Mutating a minibinder against a Myxococcota NADPH-dependent FMN reductase-like domain-containing protein

Target sequence: MRVLAIAGSLRATSSNAALLRAASRVAPAGTELTIYDGLGGLPHFTPDLDVEPIPEPVSALRAQIGAVDALAISSPEYAHGMPGSLKNALDWLVSALEPIGKPVLLVSASPGGALHAHAQLLEVLRTMSMQVIDGGAYVFSRAQLDGEGGITAPQVVAALATGFARLAQACAAG

Starting binder sequence: QDLDNYDFPPLDEDTQELIRLQIRRMIKAIKAGKVSRKKSEFFLRHLQRHFPELEESAQALARALQ

All structures and binding outcomes here are computed by a model, and none has been measured.

Step 1. Predicted affinity following I19K and Q22Y turns out far lower. In the binder's first helix, Q22 hydrogen-bonds to the backbone of target V94 and A96 and rests against S95 and I100, while I19 only grazes target V94 and T127. The model cannot place the mutant reliably. A bulky ring may fit poorly where the glutamine amide sits, but the new lysine could share the blame. The starting design remains the incumbent, the best design so far and the base for the next step.

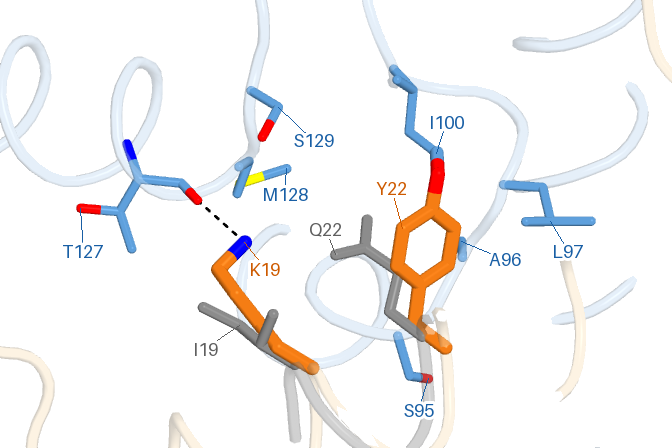
Q22Y and I19K near target S95, A96, I100 and T127, with old side chains in gray, new ones in orange and target residues in blue. These views use one predicted model apiece and draw its polar contacts as dashes; the text counts only contacts that most of the models share.

Step 2. Given F8Q and K38T, the model expects essentially unaltered binding. F8, in the binder's N-terminal loop, lies against target R126, and K38, in the second helix, touches target G174 and hydrogen-bonds to its backbone. Neither replacement keeps a lasting contact. Binder L3 and Y6 also leave R126, and Y6 loses its hydrogen bond to target E123. These contacts appear to contribute little. Neither mutation is kept.

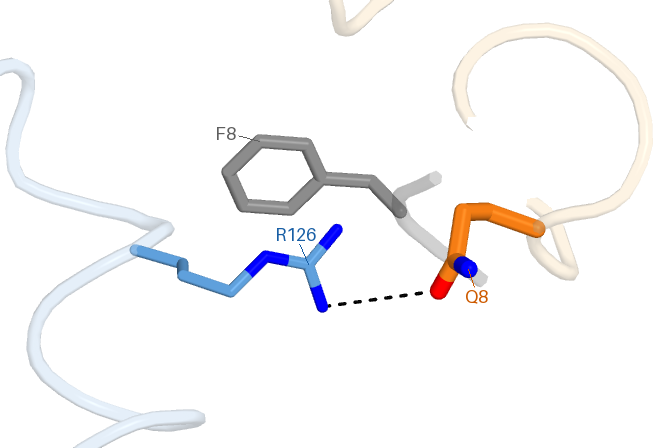
F8Q beside target R126, with the old binder overlaid on the new pose.

Step 3. K31R has no appreciable predicted effect on binding. Neither lysine nor arginine at this first-helix position engages the target consistently, and the swap preserves the positive charge, so there is little to gain or lose. The incumbent stands.

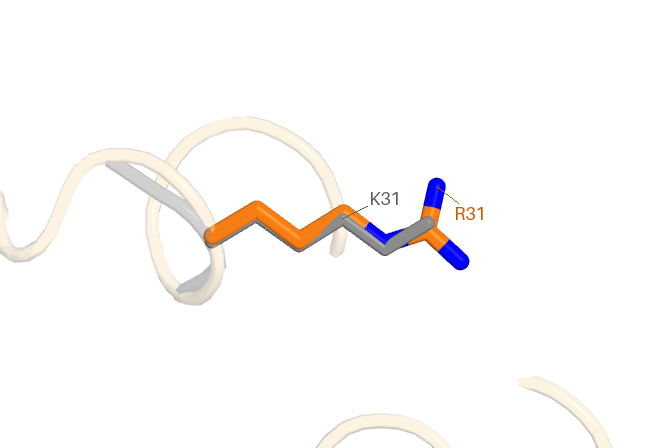
K31R, with no target residue near enough to draw.

Step 4. Computed affinity following R25L is lower. From the first helix, R25 forms a salt bridge with target D50 and hydrogen-bonds to the D50 backbone and to both the backbone and side chain of S95. Leucine retains only the contact with target L97. It also removes a positive charge from the vicinity of target R62, but any relief from repulsion seems too small to pay for the lost polar network. R25 stays.

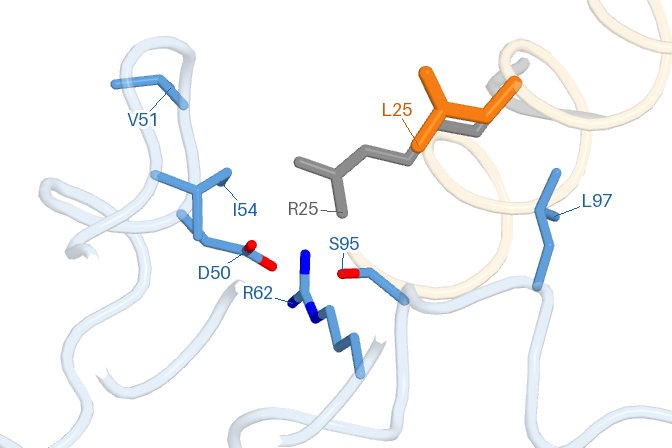
R25L among target D50, R62, S95 and L97.

Step 5. Given Q22E, the model expects greatly diminished binding. It finds no dependable arrangement for the complex. Glutamate is nearly the shape of glutamine, but it is negatively charged and cannot donate the hydrogen bonds that the backbone carbonyls of target V94 and A96 would accept. Since this mutation comes alone, it suggests that the site needs a donor and that shape is not enough. It is discarded.

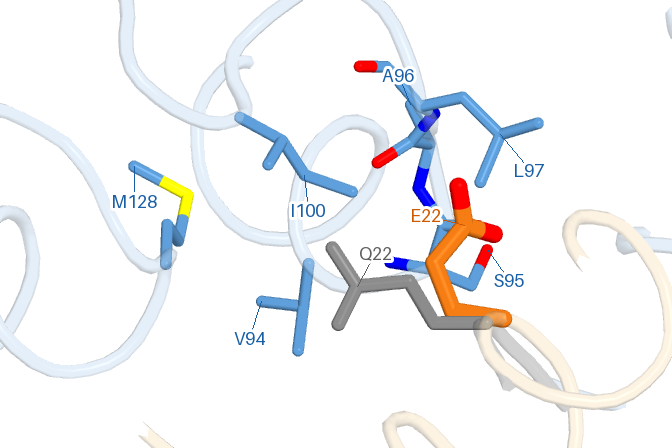
Q22E near target V94, S95, A96 and I100, with the variant overlaid on the earlier pose.

Step 6. Y6M with F51Y is about neutral for predicted binding. Y6, in the N-terminal loop, hydrogen-bonds to target E123 and leans on E123 and R126, whereas methionine holds no persistent contact. In another binder loop, F51 brushes target T127, and tyrosine there brushes R126 and T127. The Y6 hydrogen bond again looks dispensable. The incumbent is unchanged.

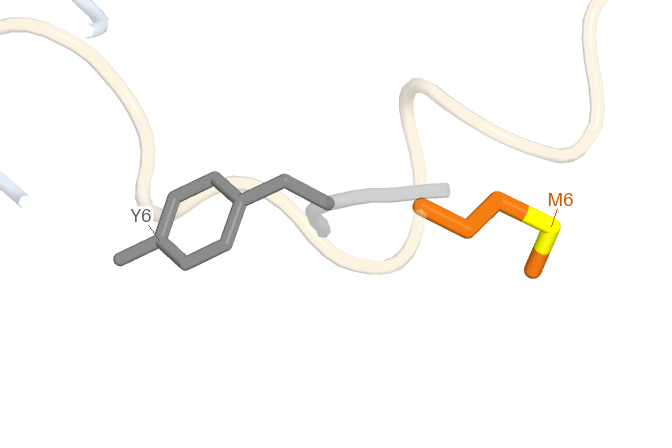
Y6M, with the old binder overlaid on the new pose and no target residue within drawing range.

Step 7. Modelled affinity following L3F and P9Q is about the same. Both sit in the N-terminal loop. L3 lies against target R126, and phenylalanine moves over to target Q131. The contact of P9 with target E123 fades to a light touch with glutamine. Binder D2 meanwhile gains a salt bridge with target R166. The loop seems able to trade one set of partners for another without net benefit, and neither mutation is carried forward.

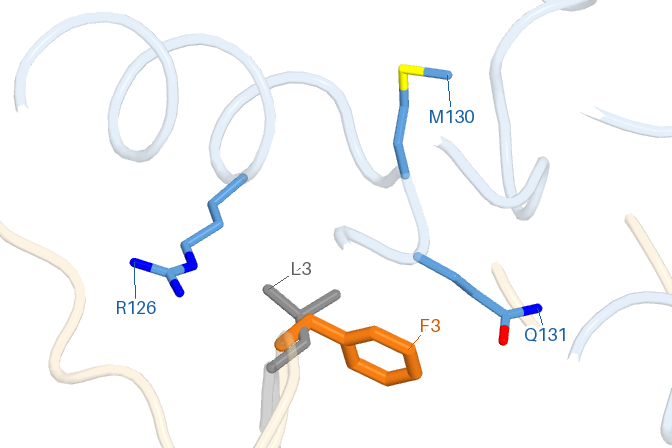
L3F near target R126, M130 and Q131.

Step 8. Given Y6F, the model expects much the same binding. Removing the hydroxyl eliminates the hydrogen bond to target E123, and the remaining ring no longer settles against the target. This single mutation supports what steps 2 and 6 imply: Y6 adds little, perhaps because an exposed hydrogen bond is easily replaced by water. The incumbent keeps its tyrosine.

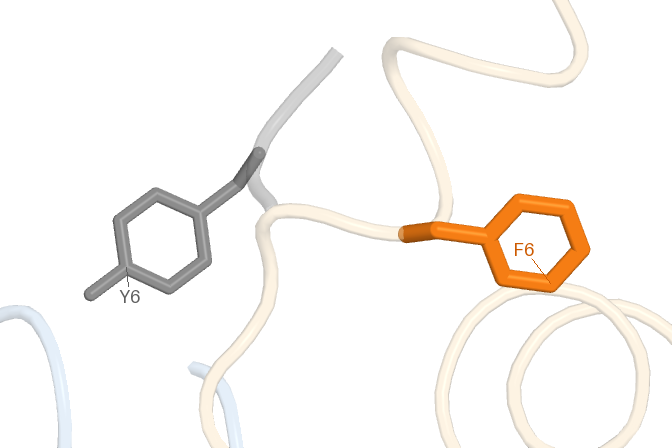
Y6F, with the old binder overlaid on the new pose and no target residue close enough to show.

Step 9. F8R leaves predicted binding roughly where it is. The ring's contact with target R126 disappears, and arginine finds no regular partner. Binder L3 also comes away from R126, while the Y6 hydrogen bond and the P9 contact with target E123 are lost. F8 may help hold the loop against the target, but that attachment seems to count for little. The mutation is not kept.

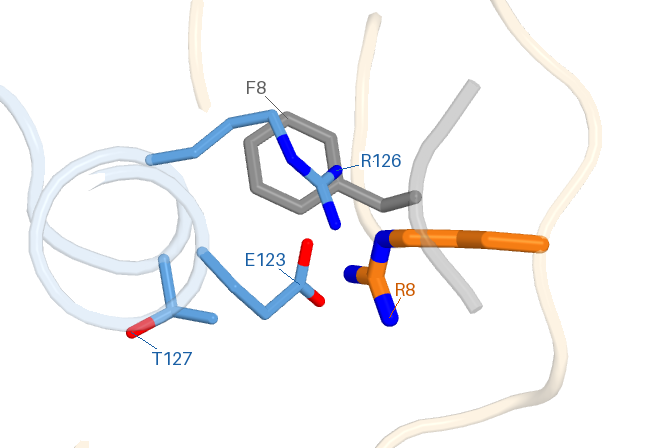
F8R near target E123, R126 and T127.

Step 10. Predicted affinity following Q22V and F43E falls sharply. The model no longer docks the binder with any certainty. Valine is short and cannot make the hydrogen bonds of Q22 to the target backbone, while glutamate puts a charge in the second helix where F43 covers the hydrophobic target I100. Either could be costly, and this step cannot separate them. Both are dropped.

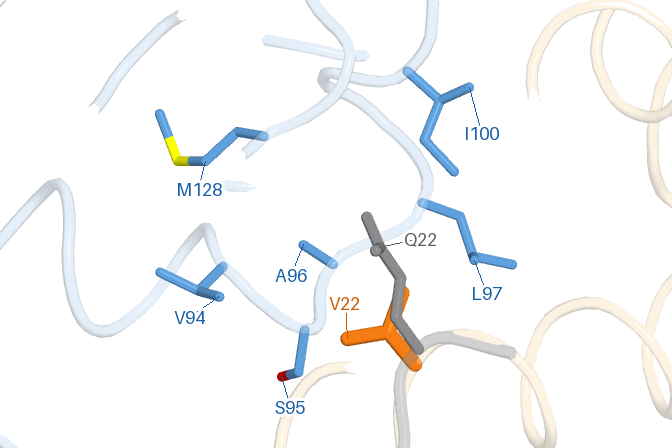
Q22V near target V94, A96 and I100, with the variant overlaid on the earlier pose.

Step 11. Given K39Y and F43Y, the model expects diminished binding. Both second-helix positions still touch target I100, and Y39 hydrogen-bonds to the target L97 backbone as K39 does. The only contact lost is that of binder K38 against target G174, which goes without evident cost in step 2. The contacts therefore do not explain the decline. The starting design is still the incumbent.

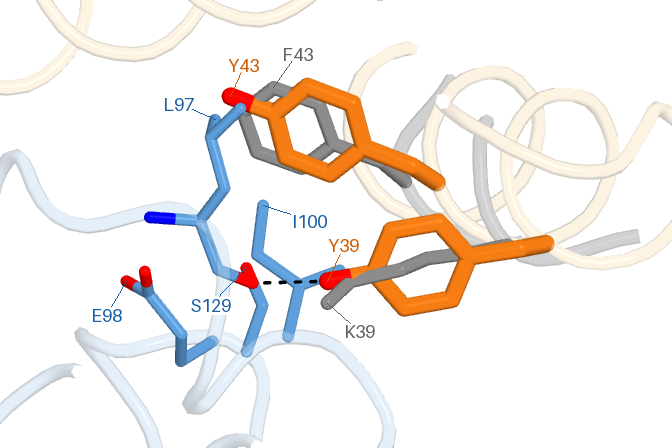
K39Y and F43Y near target L97, E98, I100 and S129.

Step 12. Q22R is predicted to be favorable for binding. Arginine keeps the hydrogen bonds to the backbone of target V94 and A96 and extends them to the backbone of L93 and M128. It also adds close contact with A96 and M128 to that with S95 and I100. The likely reason is that its long side chain carries a positive, donor-rich guanidinium to carbonyls beyond the reach of glutamine. Binder Y6 loses its hydrogen bond to target E123, which earlier steps suggest is expendable. The Q22R design becomes the incumbent.

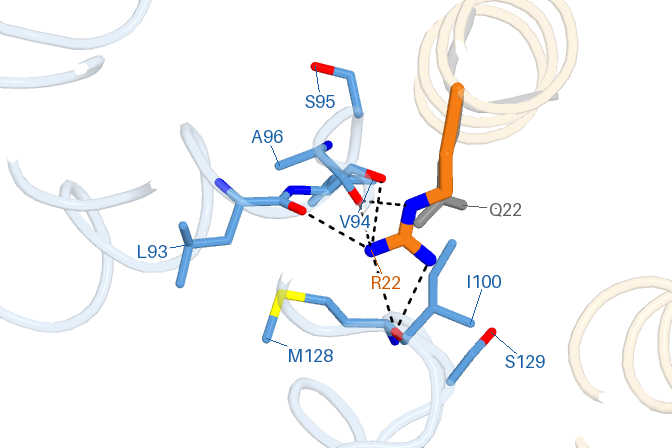
Q22R among target L93, V94, S95, A96, I100 and M128.

Step 13. Computed affinity following R22Y and F43M is far lower. No trustworthy complex emerges. A rigid tyrosine with a single hydroxyl cannot reproduce the bonds from R22 to the target backbone, and methionine replaces the ring lying against target I100. Tyrosine at position 22 also features in step 1, which makes it the likelier cause, though neither step tests it alone. The incumbent holds.

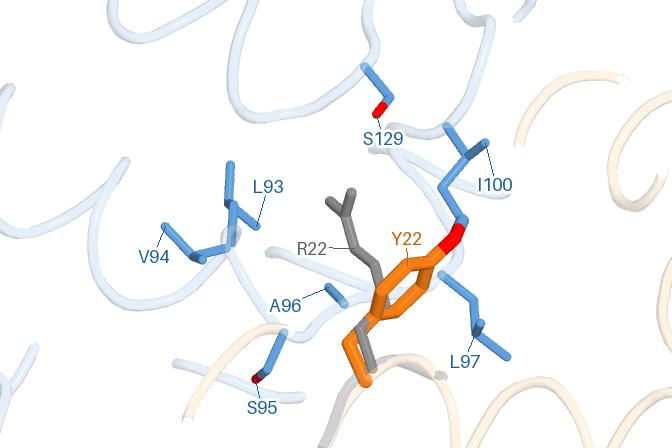
R22Y near target L93, V94, A96 and I100.

Step 14. Given Q1S and H46I, the model expects improved binding. In the incumbent, the N-terminal Q1 touches and hydrogen-bonds to target R126 and makes a backbone-to-backbone bond with target V132, while serine merely skims Q131. In the second helix, H46 rests on target S129 and hydrogen-bonds to it, while isoleucine hardly reaches it. Both positions thus lose contacts, but binder R22 gains a hydrogen bond to S129. Removing the histidine may free S129 for the arginine, although neither mutation can be credited separately. Both join Q22R in the new incumbent.

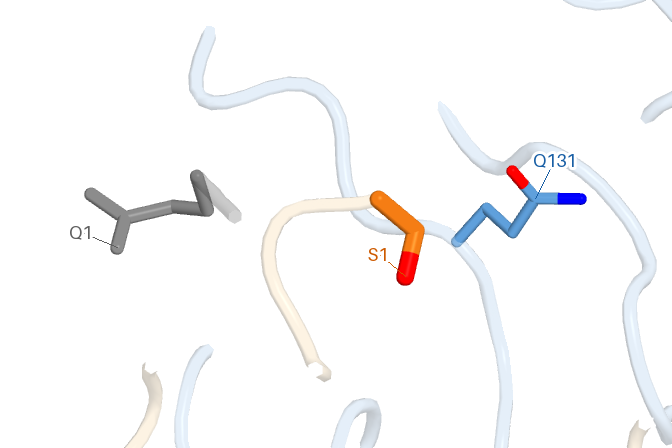
Q1S beside target Q131, with the old binder overlaid on the new pose.

Step 15. P9N with R22I is strongly unfavorable for predicted binding. Isoleucine touches only target S95 and forfeits all the hydrogen bonds of R22, and N9 lets go of target E123. The wider interface shifts too: binder L18 leaves target F45 for S95, binder L21 leaves S95, and binder F8 leaves R126. New hydrogen bonds from binder Y6 to target T127 and from binder R25 to the S95 backbone do not compensate. Since position 9 changes without apparent cost in step 7, R22I is the probable cause. Neither is kept.

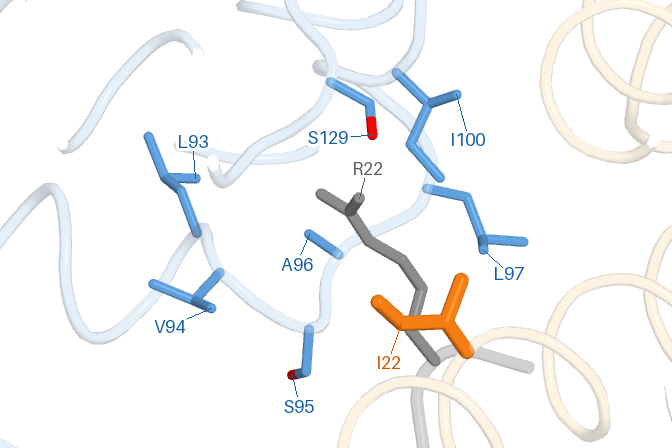
R22I near target L93, V94, S95 and I100.

Step 16. Modelled affinity following R22N drops steeply. Asparagine hydrogen-bonds to the backbone of target S95 and touches S95 and L97, but the bonds to L93, V94, A96, M128 and S129 are gone. Binder F42 also loses contact with target I100. Asparagine can donate hydrogen bonds, yet it is shorter than either glutamine or arginine, so the site appears to demand reach as well. R22 stays.

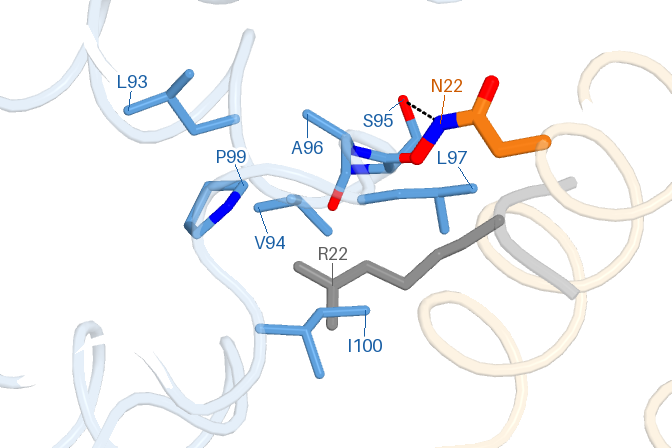
R22N near target V94, S95, A96 and L97.

Step 17. Given F8Y and L21K, the model expects little change in binding. Y8 stays against target R126 and adds a hydrogen bond to its backbone. In the first helix, K21 keeps the leucine's contact with target S95 and adds a salt bridge to D50 and a hydrogen bond to the D50 backbone. Binder R25 gains a bond to the S95 backbone, while R22 loses its bond to target S129. The gains may be offset by that loss, or may be worth little because R25 already pairs with D50. The incumbent is retained.

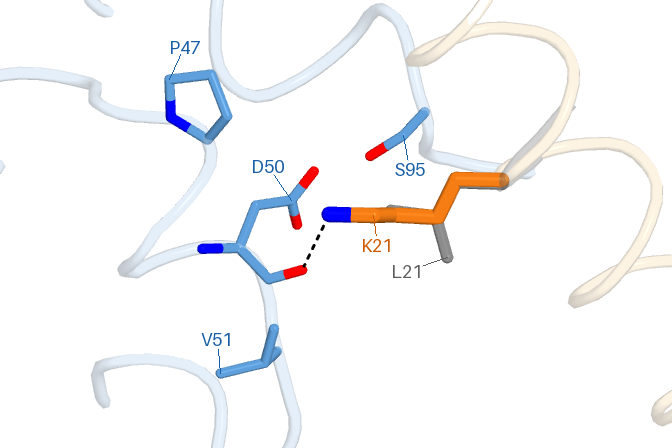
L21K near target P47, D50, V51 and S95.

Step 18. L18D with K38R is highly unfavorable in the prediction. The model fails to settle on a bound structure. L18, in the first helix, nestles against the hydrophobic target residues F45 and V94, where an aspartate would shed water with no charge partner in return. K38 contacts target G174, but arginine preserves its charge, and the position accepts threonine in step 2. L18D is therefore the likely culprit, though it is not tested alone. Both are dropped.

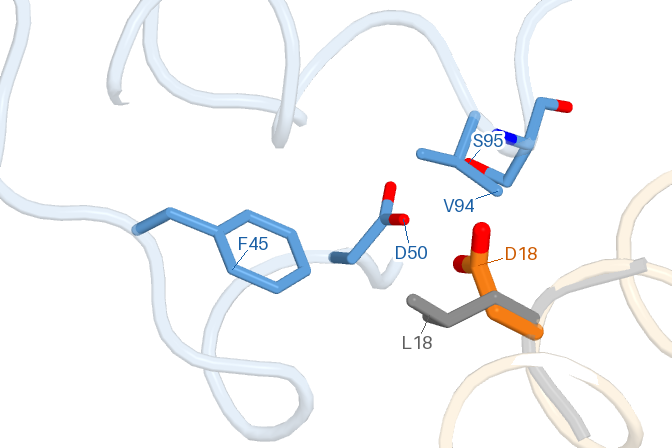
L18D near target F45 and V94, with the variant overlaid on the earlier pose.

Step 19. Predicted affinity following L21F turns out lower. Leucine sits against target S95, whereas the ring lies against D50. Binder R25 exchanges its hydrogen bond to the D50 backbone for one to the S95 backbone, and binder R22 loses its bond to target S129. That last loss also occurs without a net penalty in step 17, so the better inference is that the rigid ring disturbs R25 at D50 in a way that flexible lysine does not. L21 stays.

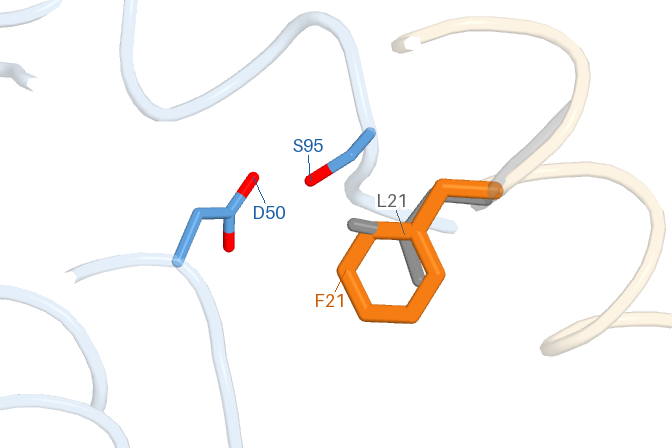
L21F beside target D50 and S95.

The best design overall is the incumbent from step 14, carrying Q1S, Q22R and H46I. It is predicted to bind far better than the starting design, and the model is confident of its interface.

Final binder sequence: SDLDNYDFPPLDEDTQELIRLRIRRMIKAIKAGKVSRKKSEFFLRILQRHFPELEESAQALARALQ

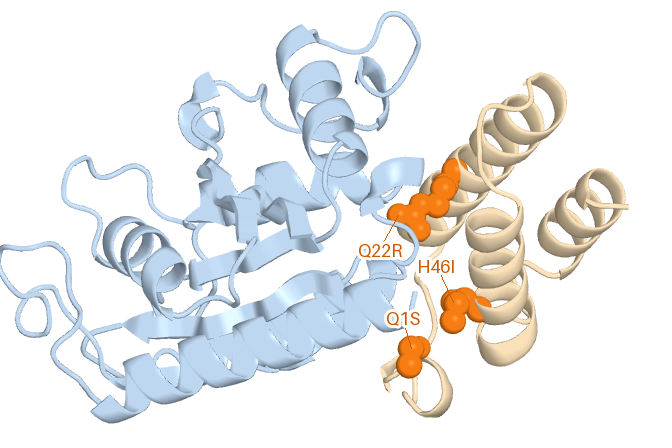
The whole final complex, with the target in pale blue, the binder in pale orange and the side chains that differ from the start as orange spheres.

The predictions favor a binder anchored by its first helix on the target's L93 to I100 stretch. Above all, they favor a long hydrogen-bond donor at binder position 22. Arginine does best, reaching the backbone of target L93, V94, A96 and M128 and also bonding to S129, with glutamine next. Glutamate and asparagine each fare far worse, as does every design with tyrosine, valine or isoleucine there, though those always come with a second mutation.

Nearby, the model prefers arginine over leucine at binder position 25, where it pairs with target D50 and bonds to S95. It appears to want a hydrophobic residue, and no acid, at position 18 against target F45 and V94. Position 21 accommodates leucine or lysine, while phenylalanine is disfavored.

In the second helix, binder K39, F42 and F43 surround target I100, and binder M26 in the first helix covers neighboring L97. Every design that changes F43 is predicted to bind less well, always alongside another mutation, so keeping it is the cautious choice. S1 and I46 are favored as a pair, possibly because they leave target S129 available to R22. The N-terminal loop's contacts with target E123 and R126, and that of binder K38 with target G174, can be lost with little predicted effect. What the predictions most consistently favor is preserving the two arginines at 22 and 25 and the hydrophobic contacts around them.